# Mutating a minibinder against an F5/8 type C domain

A loop tryptophan was the most distinctive residue of this site on the target, an F5/8 type C domain-containing protein from Euteleostomi. The starting design, a helical minibinder of 76 residues, was modelled with its second and third helices gathered around that ring.

Target sequence: MEELFVSDLLTECPYHRPLGFEAGSVSPDQVTCSNQDQYTGWFSSWLPSKARLNSQGFGCAWLSKFQDSSQWLQIDLSEVMVVSGILTQGRCDADEWITKYSVQYRTDEKLNWIYYKDQTGNNRVFYGNSDRSSSVQNLLRPPIVARYIRILPLGWHTRIALRLELLLCMNKCM

Starting binder: QTLAERFMKRMRRLYRRLLRVETLEELQEVVREMKRLVKEVQEKLPQEEASKFTKGFEEMDDIYMEKKAEFKAREQ

The predicted pose of the binder on its target:
């Protein structure tokens, strides 16, 4: 009984804290995407740095340049952290959102990407959104140790559009 | 006419002007006007009304990127 509880605690995060997408404390240079060299427009909206949970206004989300399964949004946490959850939202001003995604992570830019796996050893598929406004939470069990995280859309309604928050694992409630 | 209808007419005029630009300098001039319109729409209209402009601005941004690439290739 005690061994099962210790094992469960090693695989679960006791407390979660937002990284700061919603709060606006994530620097624009921390968030990048596939085909970022194609974001040369005058409008400068829907850049990866616009993927902030609950943001409003023009360019309130990341909108990928292409609509296929090779696209990704990448977050550099600036240091190695313990990530315990992902919240996704669609676009604030159009009916566009991701419906499914997988996750890659690594601790160093020189290392290969690691896919987050399900219990069968396959790449875990997370369910995303079914409307533009609701926030969908996916907890990572177990949490991951990473500096770099990628969200890889696998399904979407109309276009790949994303507002995001990451949850960090905390040992204390504060 | 409502304020939103005035902004929409202005957007359509900028769209037509954008289609006719022939130089990088002309392109940049139109872009300055488009940026002013975006700012005014954001400041003066509620979110529901402002969101009606998004598709038009996206289309103009696509045209801008095509023309910018074309004009820069000609300079090479």
């Amino acid at each position: 009984m005690e061994e099962l509880f210790v094992s469960d605690l090693l695989t679960e995060c006791p407390y979660h804290r937002p990284l700061g997408f919603e709060a606006g404390s994530v620097s624009p240079d921390q968030v990048t995407c596939s085909n970022q060299d194609q974001y040369t427009g005058w409008f400068s909206s829907w850049l990866p740095s616009k993927a902030r949970l609950n943001s409003q206004g023009f360019g309130c989300a990341w909108l990928s340049k292409f609509q296929d399964s090779s696209q990704w949004l990448q977050i550099d946490l600036s240091e190695v952290m313990v990530v315990s959850g992902i919240l996704t939202q669609g676009r604030c001003d159009a009916d566009e959102w991701i419906t499914k995604y997988s996750v890659q992570y690594r601790t160093d830019e020189k290392l290969n990407w690691i896919y987050y796996k399900d219990q069968t050893g396959n790449n875990r598929v997370f369910y995303g959104n079914s409307d533009r406004s609701s926030s969908v939470q996916n907890l990572l069990r177990p949490p991951i140790v990473a500096r770099y995280i990628r969200i890889l859309p696998l399904g979407w309604h109309t276009r790949i559009a994303l507002r995001l928050e990451l949850l960090l694992c905390m040992n204390k409630c504060m | 006419q409502t304020l939103a209808e005035r902004f929409m007419k202005r957007m359509r005029r900028l769209y037509r002007r954008l289609l006719r630009v022939e130089t990088l300098e002309e392109l940049q001039e139109v872009v300055r006007e488009m940026k002013r319109l975006v700012k005014e729409v954001q400041e003066k209209l509620p979110q529901e009304e402002a969101s009606k402009f998004t598709k038009g601005f996206e289309e103009m941004d696509d045209i801008y990127m095509e023309k910018k690439a074309e004009f820069k290739a000609r300079e090479q």

The tryptophan, Trp42, formed an aromatic patch on the target with Phe43 and Phe58, near a charged region that included Arg91, Asp93, Glu96 and Arg159. All structures and outcomes here were computed, so they describe a model's expectation of binding and were never measured. Each mutant was made from, and compared with, the best design so far, called the reference.

Mutant 1. Q42N shortened the binder's Gln42, which lay on helix 2 against target Phe58, and F57L replaced a helix 3 ring touching target Trp42, Phe43 and Phe58. The double mutant was a poorer predicted binder and was set aside. The model could not place it reliably on the target. Two smaller side chains may have covered the aromatic patch less well, but their effects could not be separated.

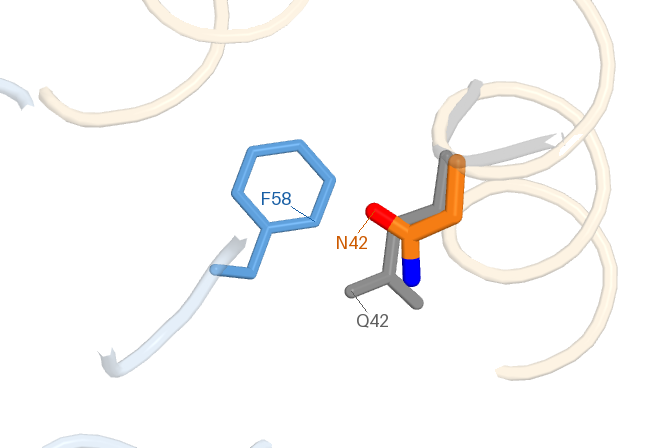
Q42N laid onto the reference pose, with the old side chain in gray, the new one in orange and target Phe58 in blue. Here and below, any dashes link polar atoms that lie close in one sampled model; the text goes by what most predictions agree on, which may be fewer bonds.

Mutant 2. K72E reversed a charge late in helix 3, where the lysine had no consistent contact with the target. Predicted affinity was essentially unchanged, and the reference stayed. The glutamate found no partner either. Binder Lys68 lost its hydrogen bond to the backbone of target Thr40, which suggested that this bond mattered little.

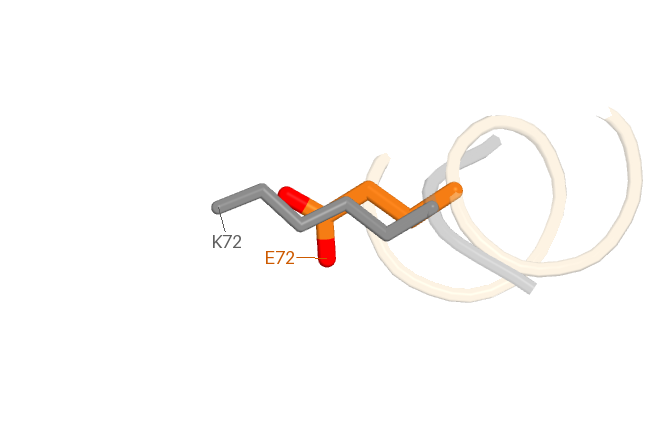
K72E, with no target residue near enough to draw.

Mutant 3. K35V put a short, branched residue in place of a helix 2 lysine resting against target Trp42. Predicted affinity fell, so the lysine was kept. No dependable bound arrangement emerged. Valine may have lacked the reach to cover the indole, and it also suits a helix less well.

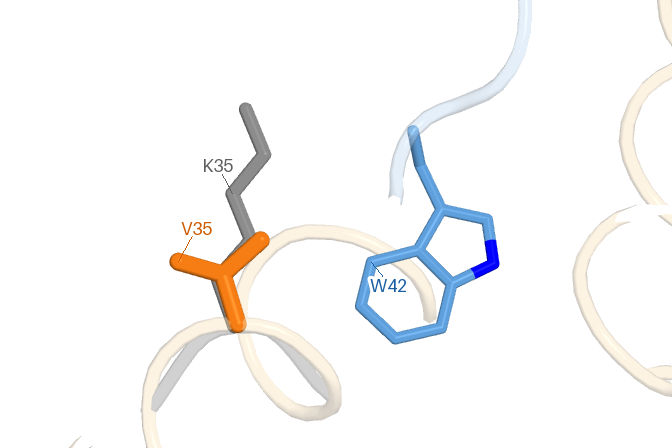
K35V superimposed on the reference pose beside target Trp42.

Mutant 4. E58L removed a helix 3 glutamate that touched target Trp46 and formed salt bridges with target Arg91 and Arg159. By the model, this mutant was less likely to bind, and it was dropped. Its position on the target was uncertain, but the probable cost was leaving the arginines without their countercharge.

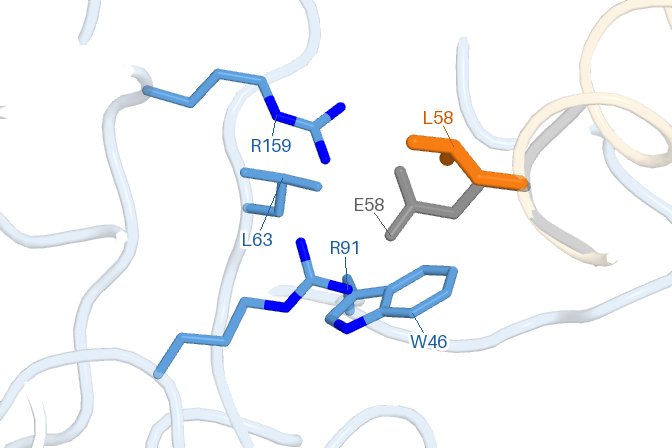
E58L laid onto the reference pose among target Trp46, Leu63, Arg91 and Arg159.

Mutant 5. S51Y and E58W brought two aromatics into helix 3, replacing the serine against target Asp93 and the same bridging glutamate. The mutant was predicted to bind more weakly and was not kept. It had no convincing docked structure. Loss of the salt bridges would fit both replacements of binder Glu58, although the tyrosine could also have contributed.

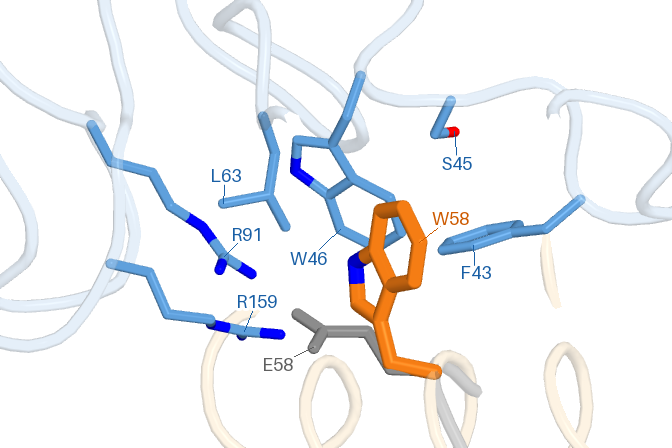
E58W overlaid on the reference pose with target Phe43, Ser45, Trp46, Leu63, Arg91 and Arg159.

Mutant 6. M34L exchanged one hydrophobic residue for another on helix 2, where the methionine leaned on target Trp42. Predicted affinity rose, and this became the reference. Leucine touched the same ring, so the contacts alone did not explain the gain. Its less flexible side chain may have offered a better-defined surface.

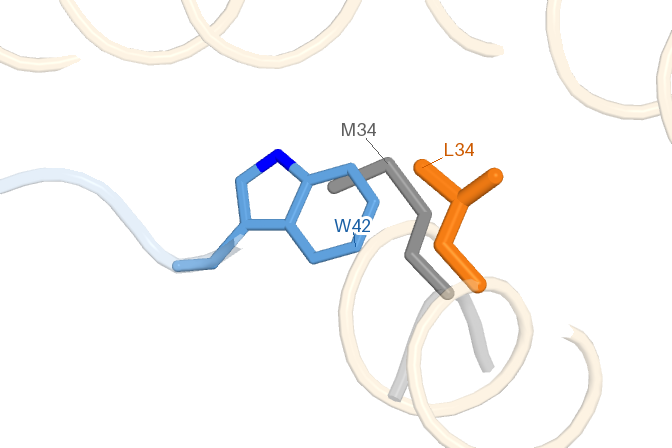
M34L next to target Trp42.

Mutant 7. F57Y added a hydroxyl to the binder's Phe57, the helix 3 ring seated in the target's aromatic patch. The result was a far poorer predicted binder, and phenylalanine stayed. The model settled on no trustworthy complex. A hydroxyl among those rings would plausibly have had to shed water without gaining a hydrogen bond in return.

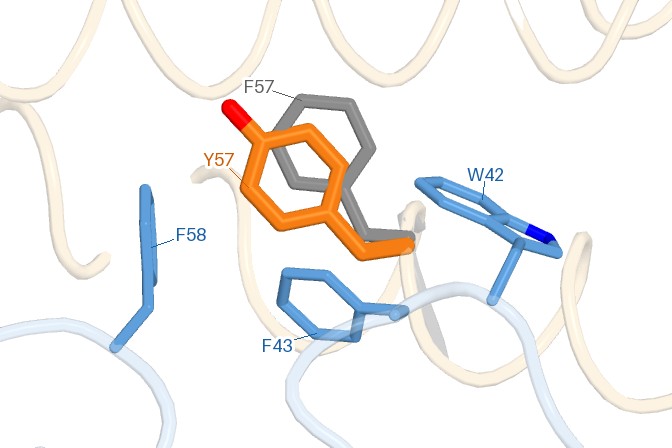
F57Y laid onto the reference pose with target Trp42, Phe43 and Phe58.

Mutant 8. K55Y replaced a helix 3 lysine that made no lasting target contact. This mutant was predicted to bind much more tightly and took over as the reference. The tyrosine lay against target Ala94 and Glu96 and hydrogen-bonded to the latter. Elsewhere, binder Gln47 gained a hydrogen bond to the backbone of target Gly57, while binder Thr54 lost contact with target Trp46. The ring probably extended the interface while holding its hydroxyl where an acceptor was available.

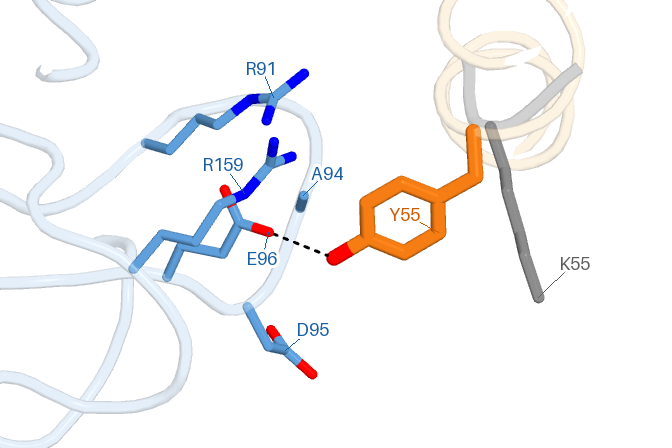
K55Y with target Arg91, Ala94, Asp95, Glu96 and Arg159.

Mutant 9. Q42E turned the amide of binder Gln42, then touching target Gly57 and Phe58, into a carboxylate. Predicted affinity fell sharply, and the mutation was discarded. The glutamate still touched target Phe58 and hydrogen-bonded to its backbone, but binder Gln47 lost its bond to target Gly57. A charge was probably costly beside an aromatic ring and backbone carbonyls, to which glutamate cannot donate a hydrogen bond.

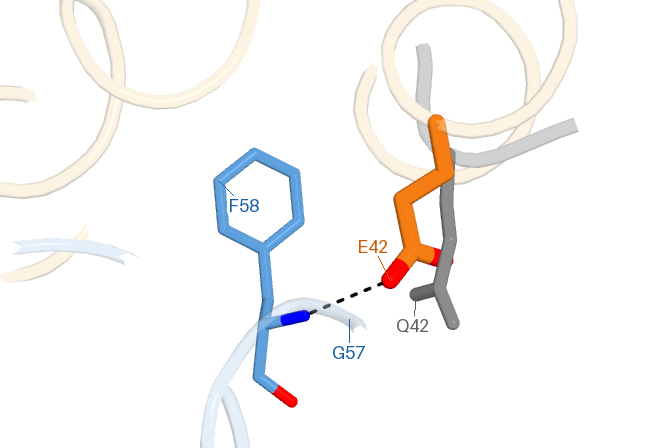
Q42E beside target Gly57 and Phe58.

Mutant 10. F53M substituted a flexible chain for a helix 3 ring that only grazed target Phe58. The model found the mutant about as likely to bind, and the reference stood. Methionine made no regular target contact, so that glancing touch had apparently contributed little.

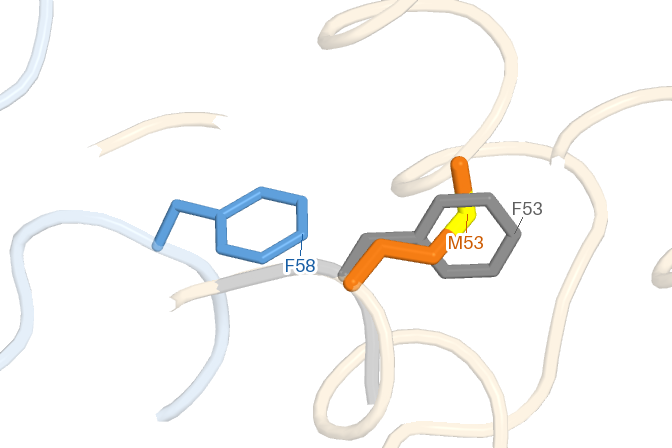
F53M near target Phe58.

Mutant 11. R12M removed a charge from helix 1, at an arginine that did not engage the target. It gave a poorer predicted binder and was left behind. Methionine also stayed clear of the target, so the contacts offered no explanation. An effect on the binder's own fold was possible.

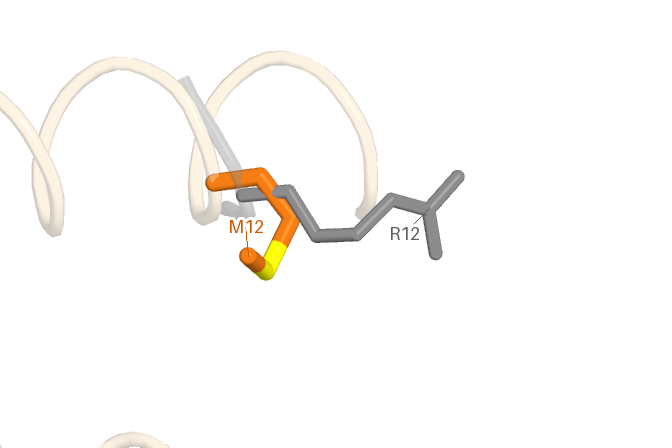
R12M, with no target residue within drawing range.

Mutant 12. R36A trimmed a helix 2 arginine with no persistent target contact, and A50I enlarged a helix 3 alanine that just brushed target Phe58. Predicted affinity rose, and both mutations entered the reference. Binder Ala36 remained off the interface, whereas Ile50 nestled against target Gly57 and Phe58. Binder Phe53 now also pressed on that ring, and binder Ser51 gained a hydrogen bond to target Arg132. Fuller packing was a likely explanation, though neither mutation was tested alone.

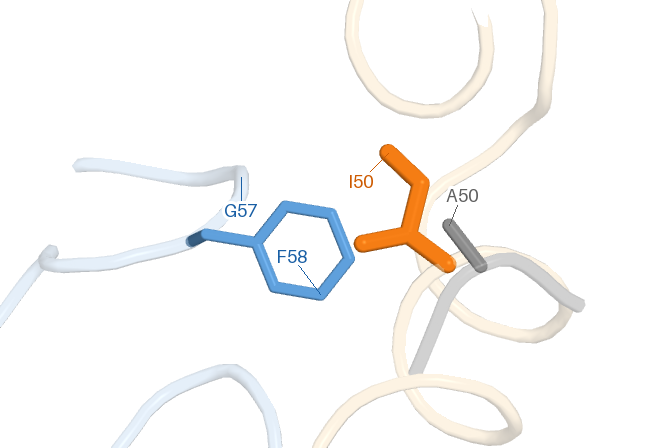
A50I with target Gly57 and Phe58.

Mutant 13. F57Y was made in this newer background, where the binder's phenylalanine contacted target Phe43 and Phe58. The mutant was predicted to bind more weakly and was not adopted. This time the tyrosine could be placed, against the same two rings, and binder Met65 picked up a contact with target Thr40. The hydroxyl found no partner on the target, consistent with a penalty for burying it in either background.

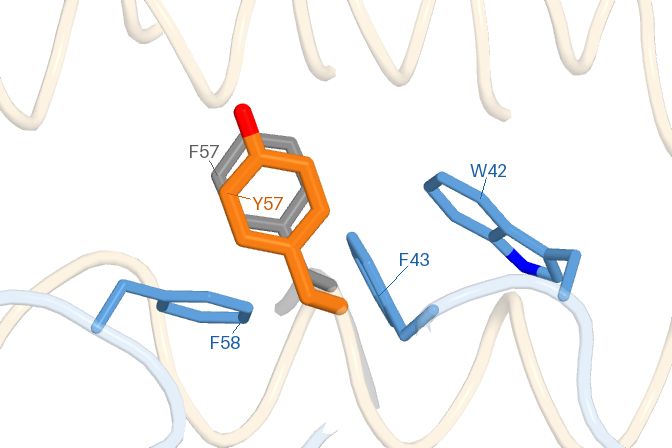
F57Y among target Trp42, Phe43 and Phe58.

Mutant 14. E26Q neutralized a helix 2 glutamate lying outside the interface. Predicted affinity held about level, leaving the reference in place. Glutamine was equally unengaged, and the charge there seemed unimportant.

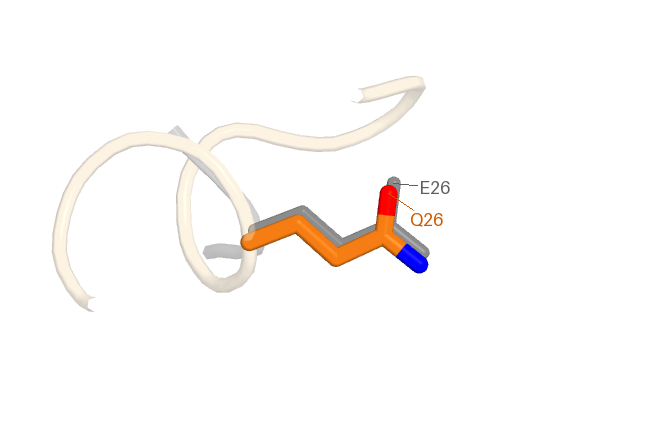
E26Q, with no target residue close enough to show.

Mutant 15. S51A took the hydroxyl from binder Ser51, which touched target Asp93 and hydrogen-bonded to target Arg132. By the model, the mutant was less likely to bind, so serine was retained. Alanine kept the aspartate contact but lost the hydrogen bond, while binder Glu58 gained contact with target Trp46. The position appeared to suit a small polar residue, a reading also compatible with the earlier double mutant containing S51Y.

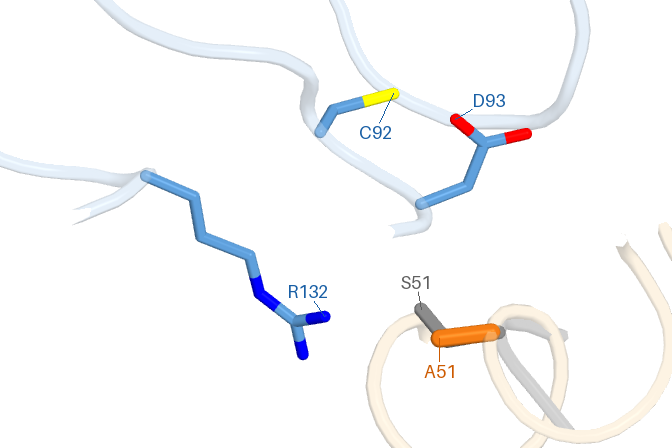
S51A with target Cys92, Asp93 and Arg132.

The best design overall was mutant 12, carrying M34L, R36A, A50I and K55Y. It was a far better predicted binder than the start, with a confidently modelled interface.

Final binder: QTLAERFMKRMRRLYRRLLRVETLEELQEVVRELKALVKEVQEKLPQEEISKFTYGFEEMDDIYMEKKAEFKAREQ

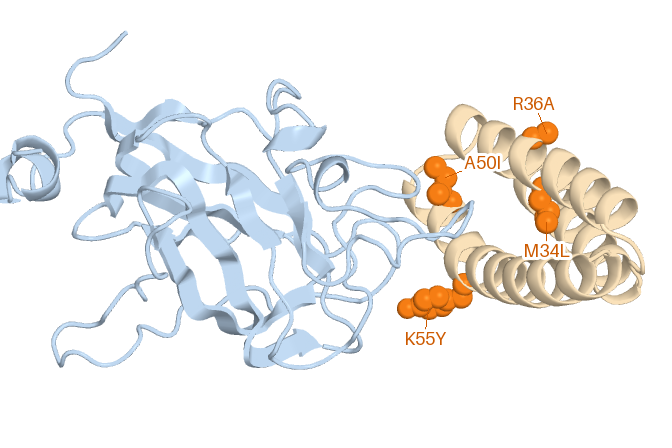
The whole final complex, with the target in pale blue, the binder in pale orange and the side chains changed by M34L, R36A, A50I and K55Y as orange spheres.

The predictions favored close nonpolar cover for the target's aromatic patch. Binder Val31, Leu34, Lys35, Val38 and Tyr64 surrounded target Trp42, with leucine preferred to methionine at 34 and lysine to valine at 35. Binder Val38 and Phe57 spanned target Phe43 and Phe58. The latter ring also met binder Val41, Phe53, a neutral Gln42 and Ile50, whose benefit was seen only together with R36A.

Around that core, the model favored polar groups with specific partners. These were a binder glutamate at 58 for target Arg91 and Arg159, a tyrosine at 55 for target Ala94 and Glu96, and a serine at 51 for target Arg132. Binder Gln47, Thr54 and Asp61 also hydrogen-bonded to the target loops but were never varied. The predictions argued against a hydroxyl on binder residue 57, a negative charge at 42, a hydrophobic replacement at 58, alanine at 51 and, for reasons the interface did not reveal, methionine at 12.